Researcher: The target is a coil containing protein, possibly just one domain of it, with this sequence: MEILSEEVLKRLELAEICKIRKALNKFIARLRREFRKYQCNKVDEKYYKKHLWYSTVVDQHINHKLRHSA

The starting binder is a nanobody: QVQLVESGGGLVQAGGSLRLSCAASGFTITNSTVWWYRQAPGKEREWVAAILVRRGTTWYADSVKGRFTISRDNAKNTVYLQMNSLKPEDTAVYYCNVVDANLGSPEDEYWGQGTQVTVSA

Predicted structure:
């Protein structure tokens, strides 16, 4: 899945970031099922770990926009 | 200041047990994913176990499944790796790594000193 930079995320509207989070959560759930099934043999753990990290970045930007909606 | 400290390594005979700790300070580990890796001399670093701390969801490599258990203590901001039925092939330096936006991208490969585990025959 494409990983957007923090600069791009800052420029997006809240509704767009929420769509990204929804799509990212579905993608992570797929990666998690593969990781559990193949015990990292079929899924690069760095790739899975990168998307887990990206999910925390996306959540921070959503929370920032919710607090800073002026 | 954000810090991660591994501890609990040592020398143990085959069949023995050790508990490793990964203690976080400067941020709350509850929303993080914690990963344990190990590296034996002359070998590539390999993944051992992981936990989604908030949910308590765990994963294990085949080589340690059934022998190792990862757990958490949110009050102490710490994740543990309980290692039972240790074998000489578990001998390695063990590292924890945390996946959290506050710690930078995993691709930066920031690793602590780790903690040495030595299992004698």
């Amino acid at each position: 899945m494409e990983i957007l930079s923090e600069e791009v995320l800052k420029r997006l509207e809240l509704a767009e970031i929420c769509k990204i989070r929804k799509a990212l959560n579905k993608f992570i759930a797929r990666l998690r099922r593969e990781f559990r099934k193949y015990q990292c043999n079929k899924v690069d753990e760095k790739y899975y770990k990168k998307h887990l990290w990206y999910s925390t970045v996306v959540d921070q930007h959503i929370n920032h926009k919710l607090r800073h909606s002026a | 200041q954000v810090q991660l400290v591994e501890s609990g390594g040592g020398l143990v005979q085959a069949g023995g047990s050790l508990r490793l700790s990964c203690a976080a300070s400067g941020f709350t580990i509850t929303n993080s994913t914690v990963w344990w890796y190990r590296q034996a001399p002359g070998k590539e670093r390999e993944w051992v176990a992981a936990i989604l701390v908030r949910r308590g969801t765990t994963w294990y490599a085949d080589s340690v499944k059934g022998r190792f258990t990862i757990s958490r203590d949110n009050a102490k901001n710490t994740v543990y790796l309980q290692m039972n039925s240790l074998k000489p092939e578990d001998t390695a330096v063990y590292y924890c790594n945390v996946v959290d936006a506050n710690l930078g991208s995993p691709e930066d490969e920031y690793w602590g000193q780790g903690t040495q585990v030595t299992v004698s025959a």

What is the site like?

Modeller: It is a helical surface where charged and polar target residues, including Arg32, Arg36, Lys49, Asp59 and Gln60, mix with the nonpolar Phe35, Leu52 and Trp53. The starting nanobody has no reliable predicted position on it. Nothing here is measured in a lab: the structures are predicted, and each effect is judged by computation. Numbering runs sequentially along each chain, without an antibody scheme. Each design is compared with the parent sequence, meaning the best one so far.

Researcher: What does R54F do in the binder's CDR2?

Modeller: The design ranks higher and becomes the parent sequence. A defined pose appears, with Phe54 resting against the target's Thr56 and Asp59. The arginine version offers no trustworthy contacts for comparison, but a flat, rigid ring plausibly settles on this helix better than a flexible, charged chain.

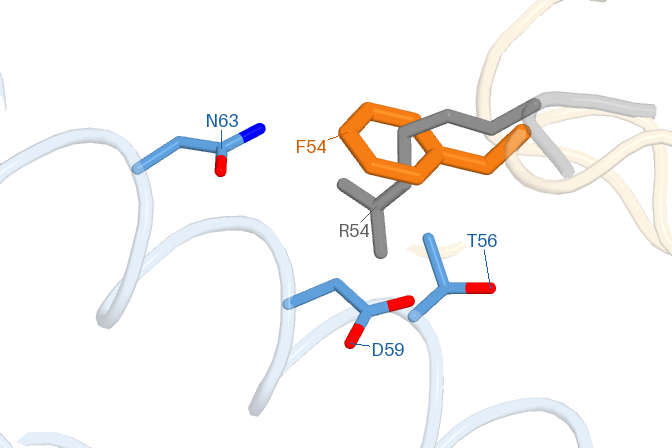
R54F near target Thr56, Asp59 and Asn63, with the old binder laid onto the new pose; in close-ups the old side chain is gray, the new one orange and target residues blue. Only one of the repeated predictions is pictured each time, with dashes for its possible hydrogen bonds; a bond that most other predictions lack is treated as absent in the text.

Researcher: What about W59F, also in CDR2?

Modeller: Computed binding goes down sharply, so Trp59 stays. The tryptophan lies against the target's Arg32 and Leu52, whereas with phenylalanine the nanobody cannot be placed with confidence. The smaller ring may cover that patch less well while offering nothing polar in exchange.

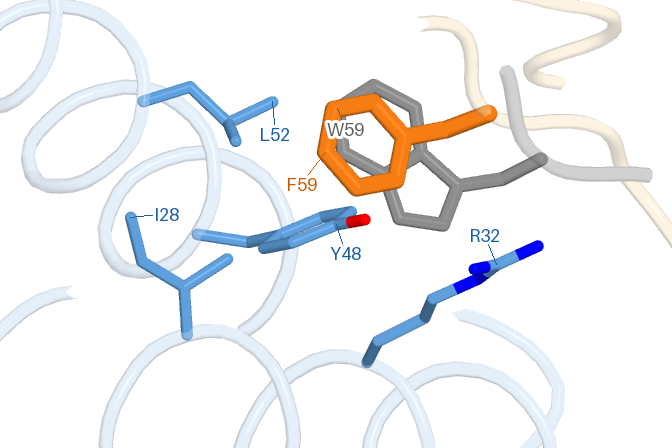
W59F, shown with target Ile28, Arg32, Tyr48 and Leu52.

Researcher: How does R55W fare in the same loop?

Modeller: It is strongly disfavored by the calculation and is dropped. The binder's Arg55 hydrogen bonds to target Asn25 and forms a salt bridge with target Asp59. With tryptophan, no dependable pose remains. An indole has no positive charge, which likely matters beside that aspartate.

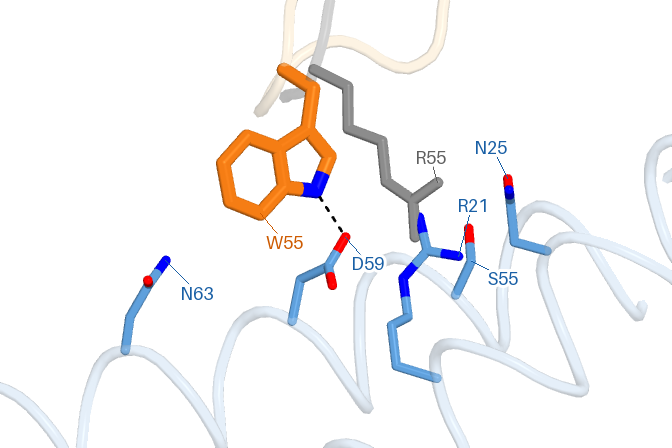
R55W among target Arg21, Asn25, Ser55, Asp59 and Asn63.

Researcher: And N102S, over in CDR3?

Modeller: This design is predicted to bind more weakly, so the parent sequence keeps Asn102. Its hydrogen bond to the target's Gln60 disappears, and the serine finds no consistent partner. Serine can hydrogen bond too, but is probably too short here.

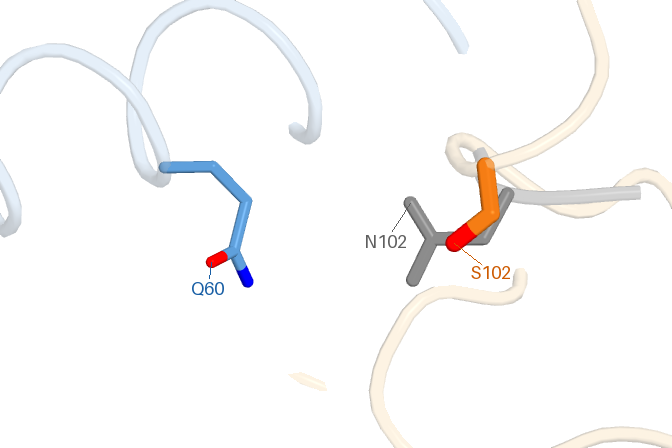
N102S beside target Gln60.

Researcher: What happens with F54S?

Modeller: It ranks far lower, and Phe54 is retained. The ring's packing on target Thr56 and Asp59 goes, and the pose becomes uncertain. Since neither serine nor arginine gives a settled complex, the benefit seems to come from the ring itself, beyond simply removing a charge.

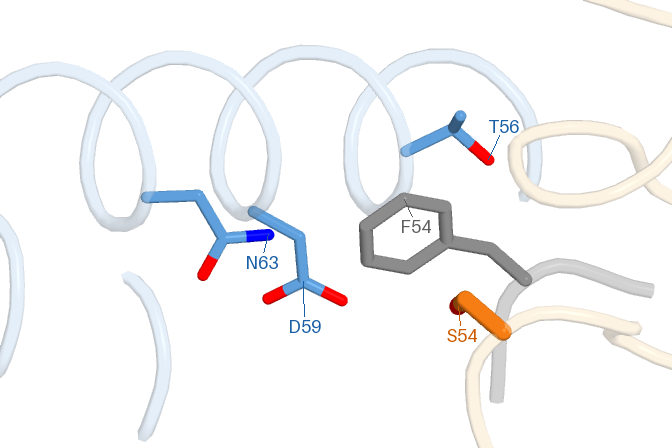
F54S, with target Thr56, Asp59 and Asn63 drawn.

Researcher: And serine next door, R55S?

Modeller: That is predicted to destabilize the complex greatly, and it is rejected. Arginine's links to target Asn25 and Asp59 give way to an unresolved pose. A small replacement fares as poorly as a bulky one, suggesting that this position needs arginine's reach and positive charge.

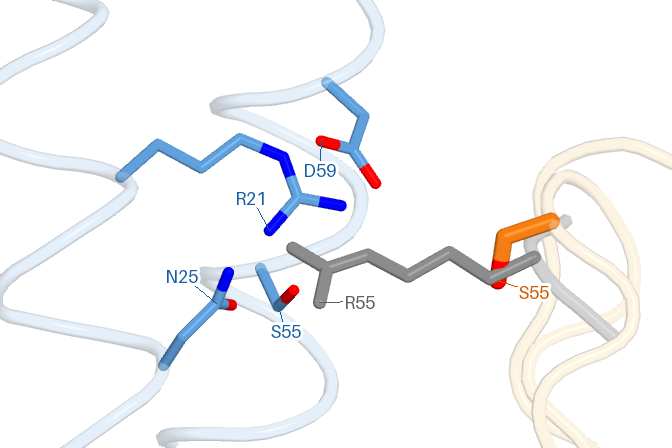
R55S near target Arg21, Asn25, Ser55 and Asp59.

Researcher: What is the effect of W59D in CDR2?

Modeller: Computed binding goes up, and the mutation joins the parent sequence. The binder's new Asp59 gives up tryptophan's contact with target Leu52, but still sits against target Arg32 and now forms salt bridges with both Arg32 and Arg36. Matching those positive charges apparently outweighs the lost nonpolar surface. Phenylalanine also reduced the size, but brought no such compensation.

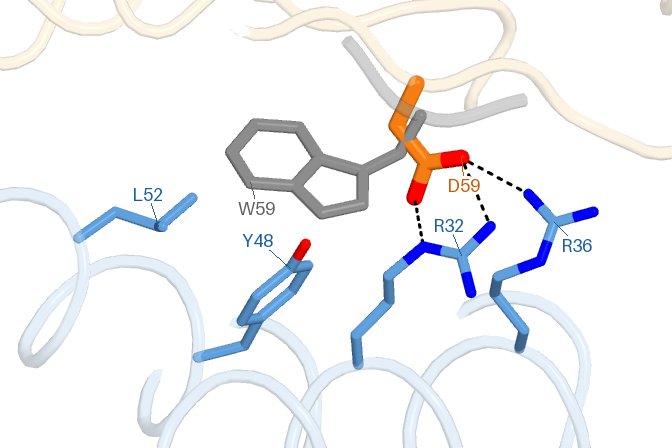
W59D, shown with target Arg32, Arg36, Tyr48 and Leu52.

Researcher: How does E109D in CDR3 compare?

Modeller: It ranks lower, so Glu109 remains. Both acids form a salt bridge with the target's Lys49, and the contacts alone do not explain the difference. Glutamate's extra length might allow a more comfortable geometry.

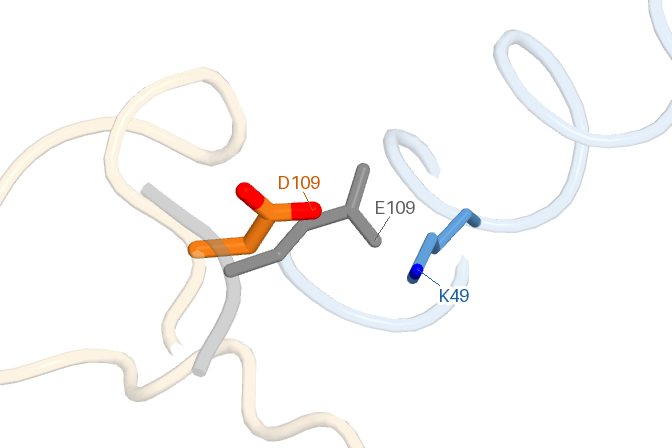
E109D next to target Lys49.

Researcher: What does N31Y do in CDR1?

Modeller: The design is predicted to bind more tightly, and Tyr31 is carried forward. Asparagine hydrogen bonds to target Gln60. Tyrosine packs against that residue instead, hydrogen bonds to target Asn63, and has a backbone hydrogen bond with target Thr56. The binder's Ala101 also comes into contact with target Val57. A broad ring with a polar tip seems well suited to this polar stretch of helix.

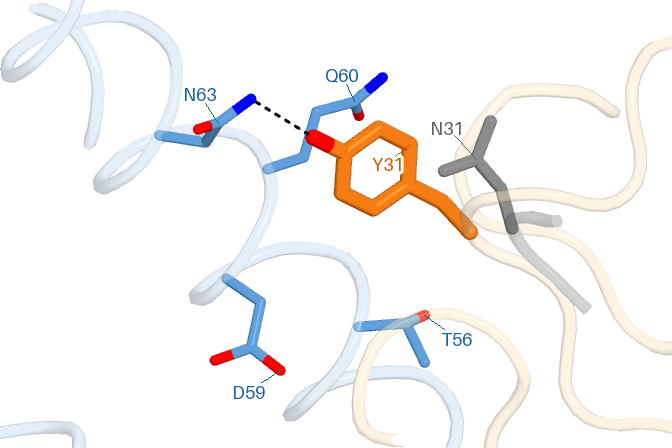
N31Y among target Thr56, Asp59, Gln60 and Asn63.

Researcher: And E107D in CDR3?

Modeller: Computed binding is essentially unchanged, and the parent sequence keeps Glu107. Glutamate only grazes the target's Lys46, while aspartate forms a salt bridge with it. A new ion pair need not bring a gain, perhaps because water competes for both charges at the edge of an interface.

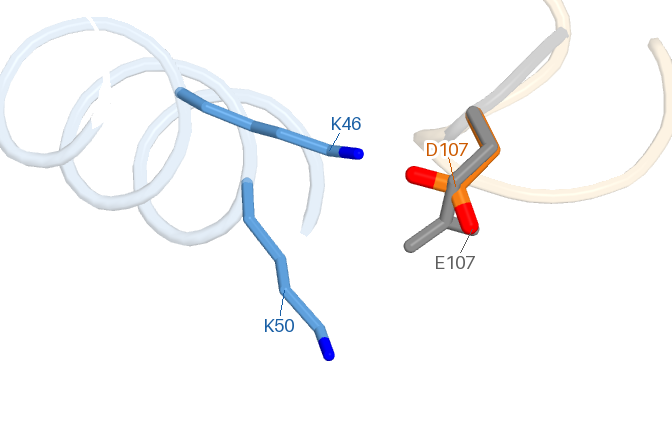
E107D, with target Lys46 and Lys50 drawn.

Researcher: What about lengthening the binder's CDR2 acid with D59E?

Modeller: The calculation disfavors it, so aspartate stays. Glutamate preserves the packing on target Arg32 and the salt bridges to Arg32 and Arg36, and even adds a hydrogen bond to target Tyr48. Those contacts do not account for the decline. Possibly the shorter acid reaches the arginines with less strain.

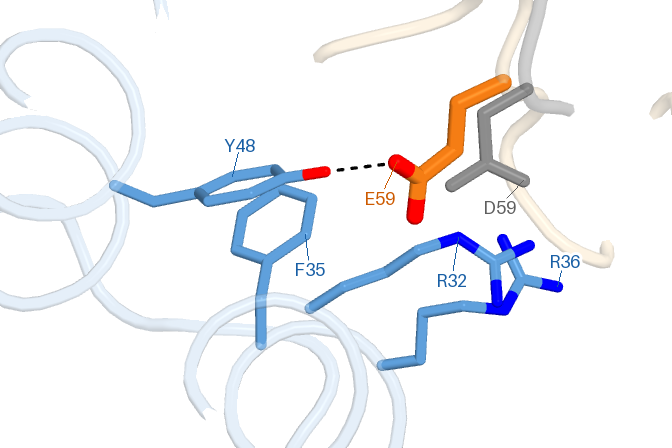
D59E near target Arg32, Phe35, Arg36 and Tyr48.

Researcher: And restoring the original residue there, with D59W?

Modeller: The design is predicted to bind much more weakly and is set aside. Tryptophan lies against target Arg32 and Leu52 and hydrogen bonds to target Tyr48, but the aspartate's salt bridges are gone. Target Arg36 also loses its backbone hydrogen bond with binder Tyr60 and its salt bridge with binder Asp62, and the binder's Leu52 parts from the target's Leu52. The aspartate therefore appears to hold the surrounding region in place.

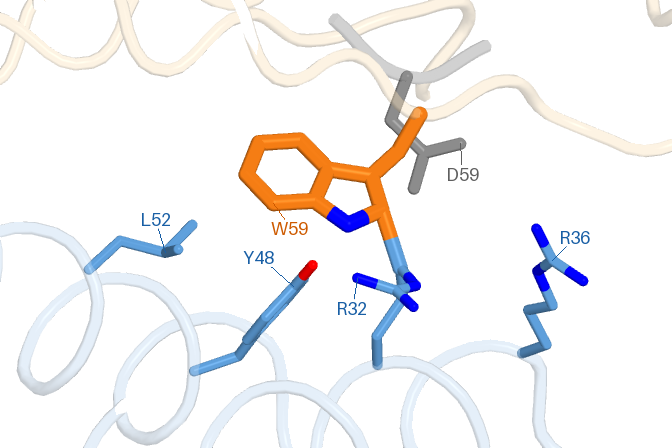
D59W, shown with target Arg32, Arg36, Tyr48 and Leu52.

Researcher: How does S32H fare in CDR1?

Modeller: It is predicted to destabilize the complex, so Ser32 is kept. Either residue only brushes target Thr56, and the differences lie elsewhere. Binder Tyr31 gains packing on target Asn63, but Phe54 loses its own contact with that residue. The binder's Thr33 and Trp35 also come away from target Leu52 and Phe35, respectively. The larger histidine may shift how the loop sits, at its neighbors' expense.

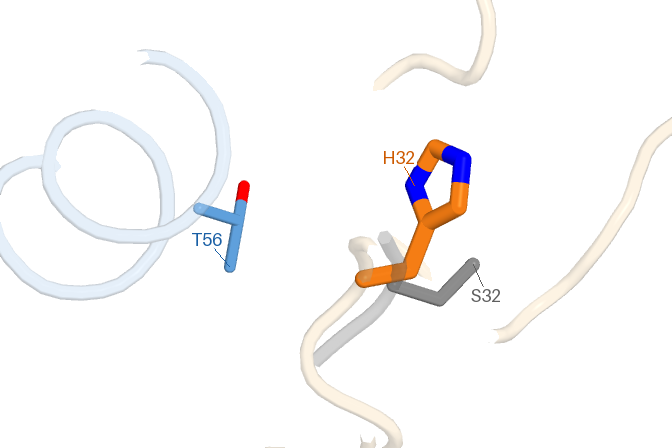
S32H beside target Thr56.

Researcher: What happens with A101Y in CDR3?

Modeller: Computed binding goes down, leaving Ala101 in place. Alanine nestles against target Thr56 and Val57. Tyrosine keeps Val57, reaches target Trp53 and Glu6, and hydrogen bonds to the latter, while binder Trp47 picks up target Gln39. However, the backbone hydrogen bond between binder Asp100 and target Trp53 is lost, as is the bond from binder Asn102 to target Gln60. The ring probably displaces the loop, costing more than it adds.

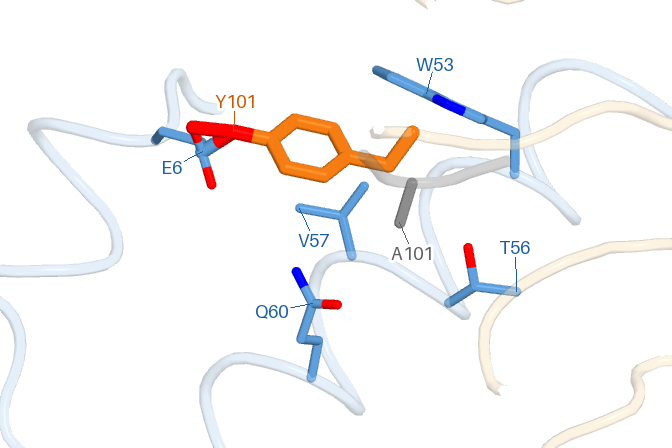
A101Y among target Glu6, Trp53, Thr56, Val57 and Gln60.

Researcher: What does T33L do in CDR1?

Modeller: It is favored by the calculation and enters the parent sequence. Threonine packs on target Leu52, and leucine holds that contact while extending to target Lys49. Lysine has a long hydrocarbon stem beneath its charge, so a larger nonpolar side chain can plausibly cover both residues.

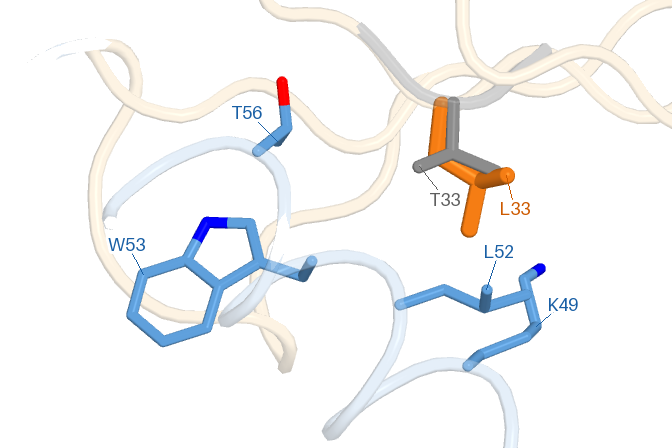
T33L near target Lys49, Leu52, Trp53 and Thr56.

Researcher: And S105D in CDR3?

Modeller: It ranks about level with the parent sequence, which keeps Ser105. Both side chains make only glancing contact with target Trp53. Elsewhere, binder Lys65 no longer sits close to the like-charged target Arg32, but that brings no clear benefit. The added acid has no evident partner.

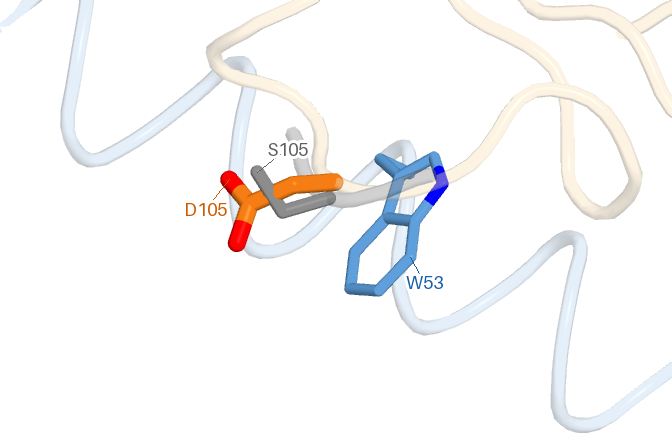
S105D next to target Trp53.

Researcher: Which design comes out best overall?

Modeller: The one combining N31Y, T33L, R54F and W59D. It ranks far higher than the start, and its interface is predicted with confidence, though real binding remains unknown.

Its sequence is: QVQLVESGGGLVQAGGSLRLSCAASGFTITYSLVWWYRQAPGKEREWVAAILVFRGTTDYADSVKGRFTISRDNAKNTVYLQMNSLKPEDTAVYYCNVVDANLGSPEDEYWGQGTQVTVSA

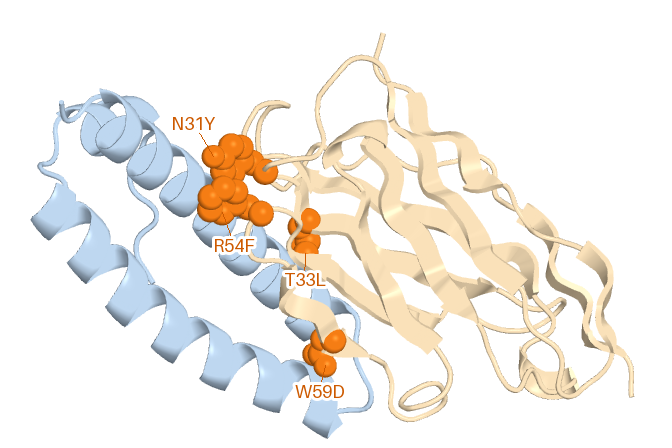
The whole final complex, with the target pale blue, the binder pale orange and the side chains that differ from the start as orange spheres.

Researcher: So what does this target want from a binder?

Modeller: The predictions favor well-matched charges around a packed center. In CDR2, that means a short acid at binder position 59 facing target Arg32 and Arg36, and arginine at 55 facing target Asn25 and Asp59. In CDR3, they prefer the longer glutamate at 109 for target Lys49, and asparagine at 102 for target Gln60.

For packing, they favor rings at binder positions 31 and 54: tyrosine lies on target Asp59 and Gln60 and bonds to Asn63, while phenylalanine finishes against Asp59 and Asn63. Leucine suits position 33, over target Lys49 and Leu52. The binder's Trp35, Tyr37, Trp47, Leu52 and Val99 also contact the central region, from target Phe35 to Trp53, although none is tested by mutation.

The calculations argue against bulky residues at binder positions 32 and 101, aromatics at 59, losing the ring at 54 or the charge at 55, and shortening 102 or 109. Aspartate at 105 or 107 makes little difference. An added contact is no guarantee of a predicted gain, especially when neighboring residues lose theirs.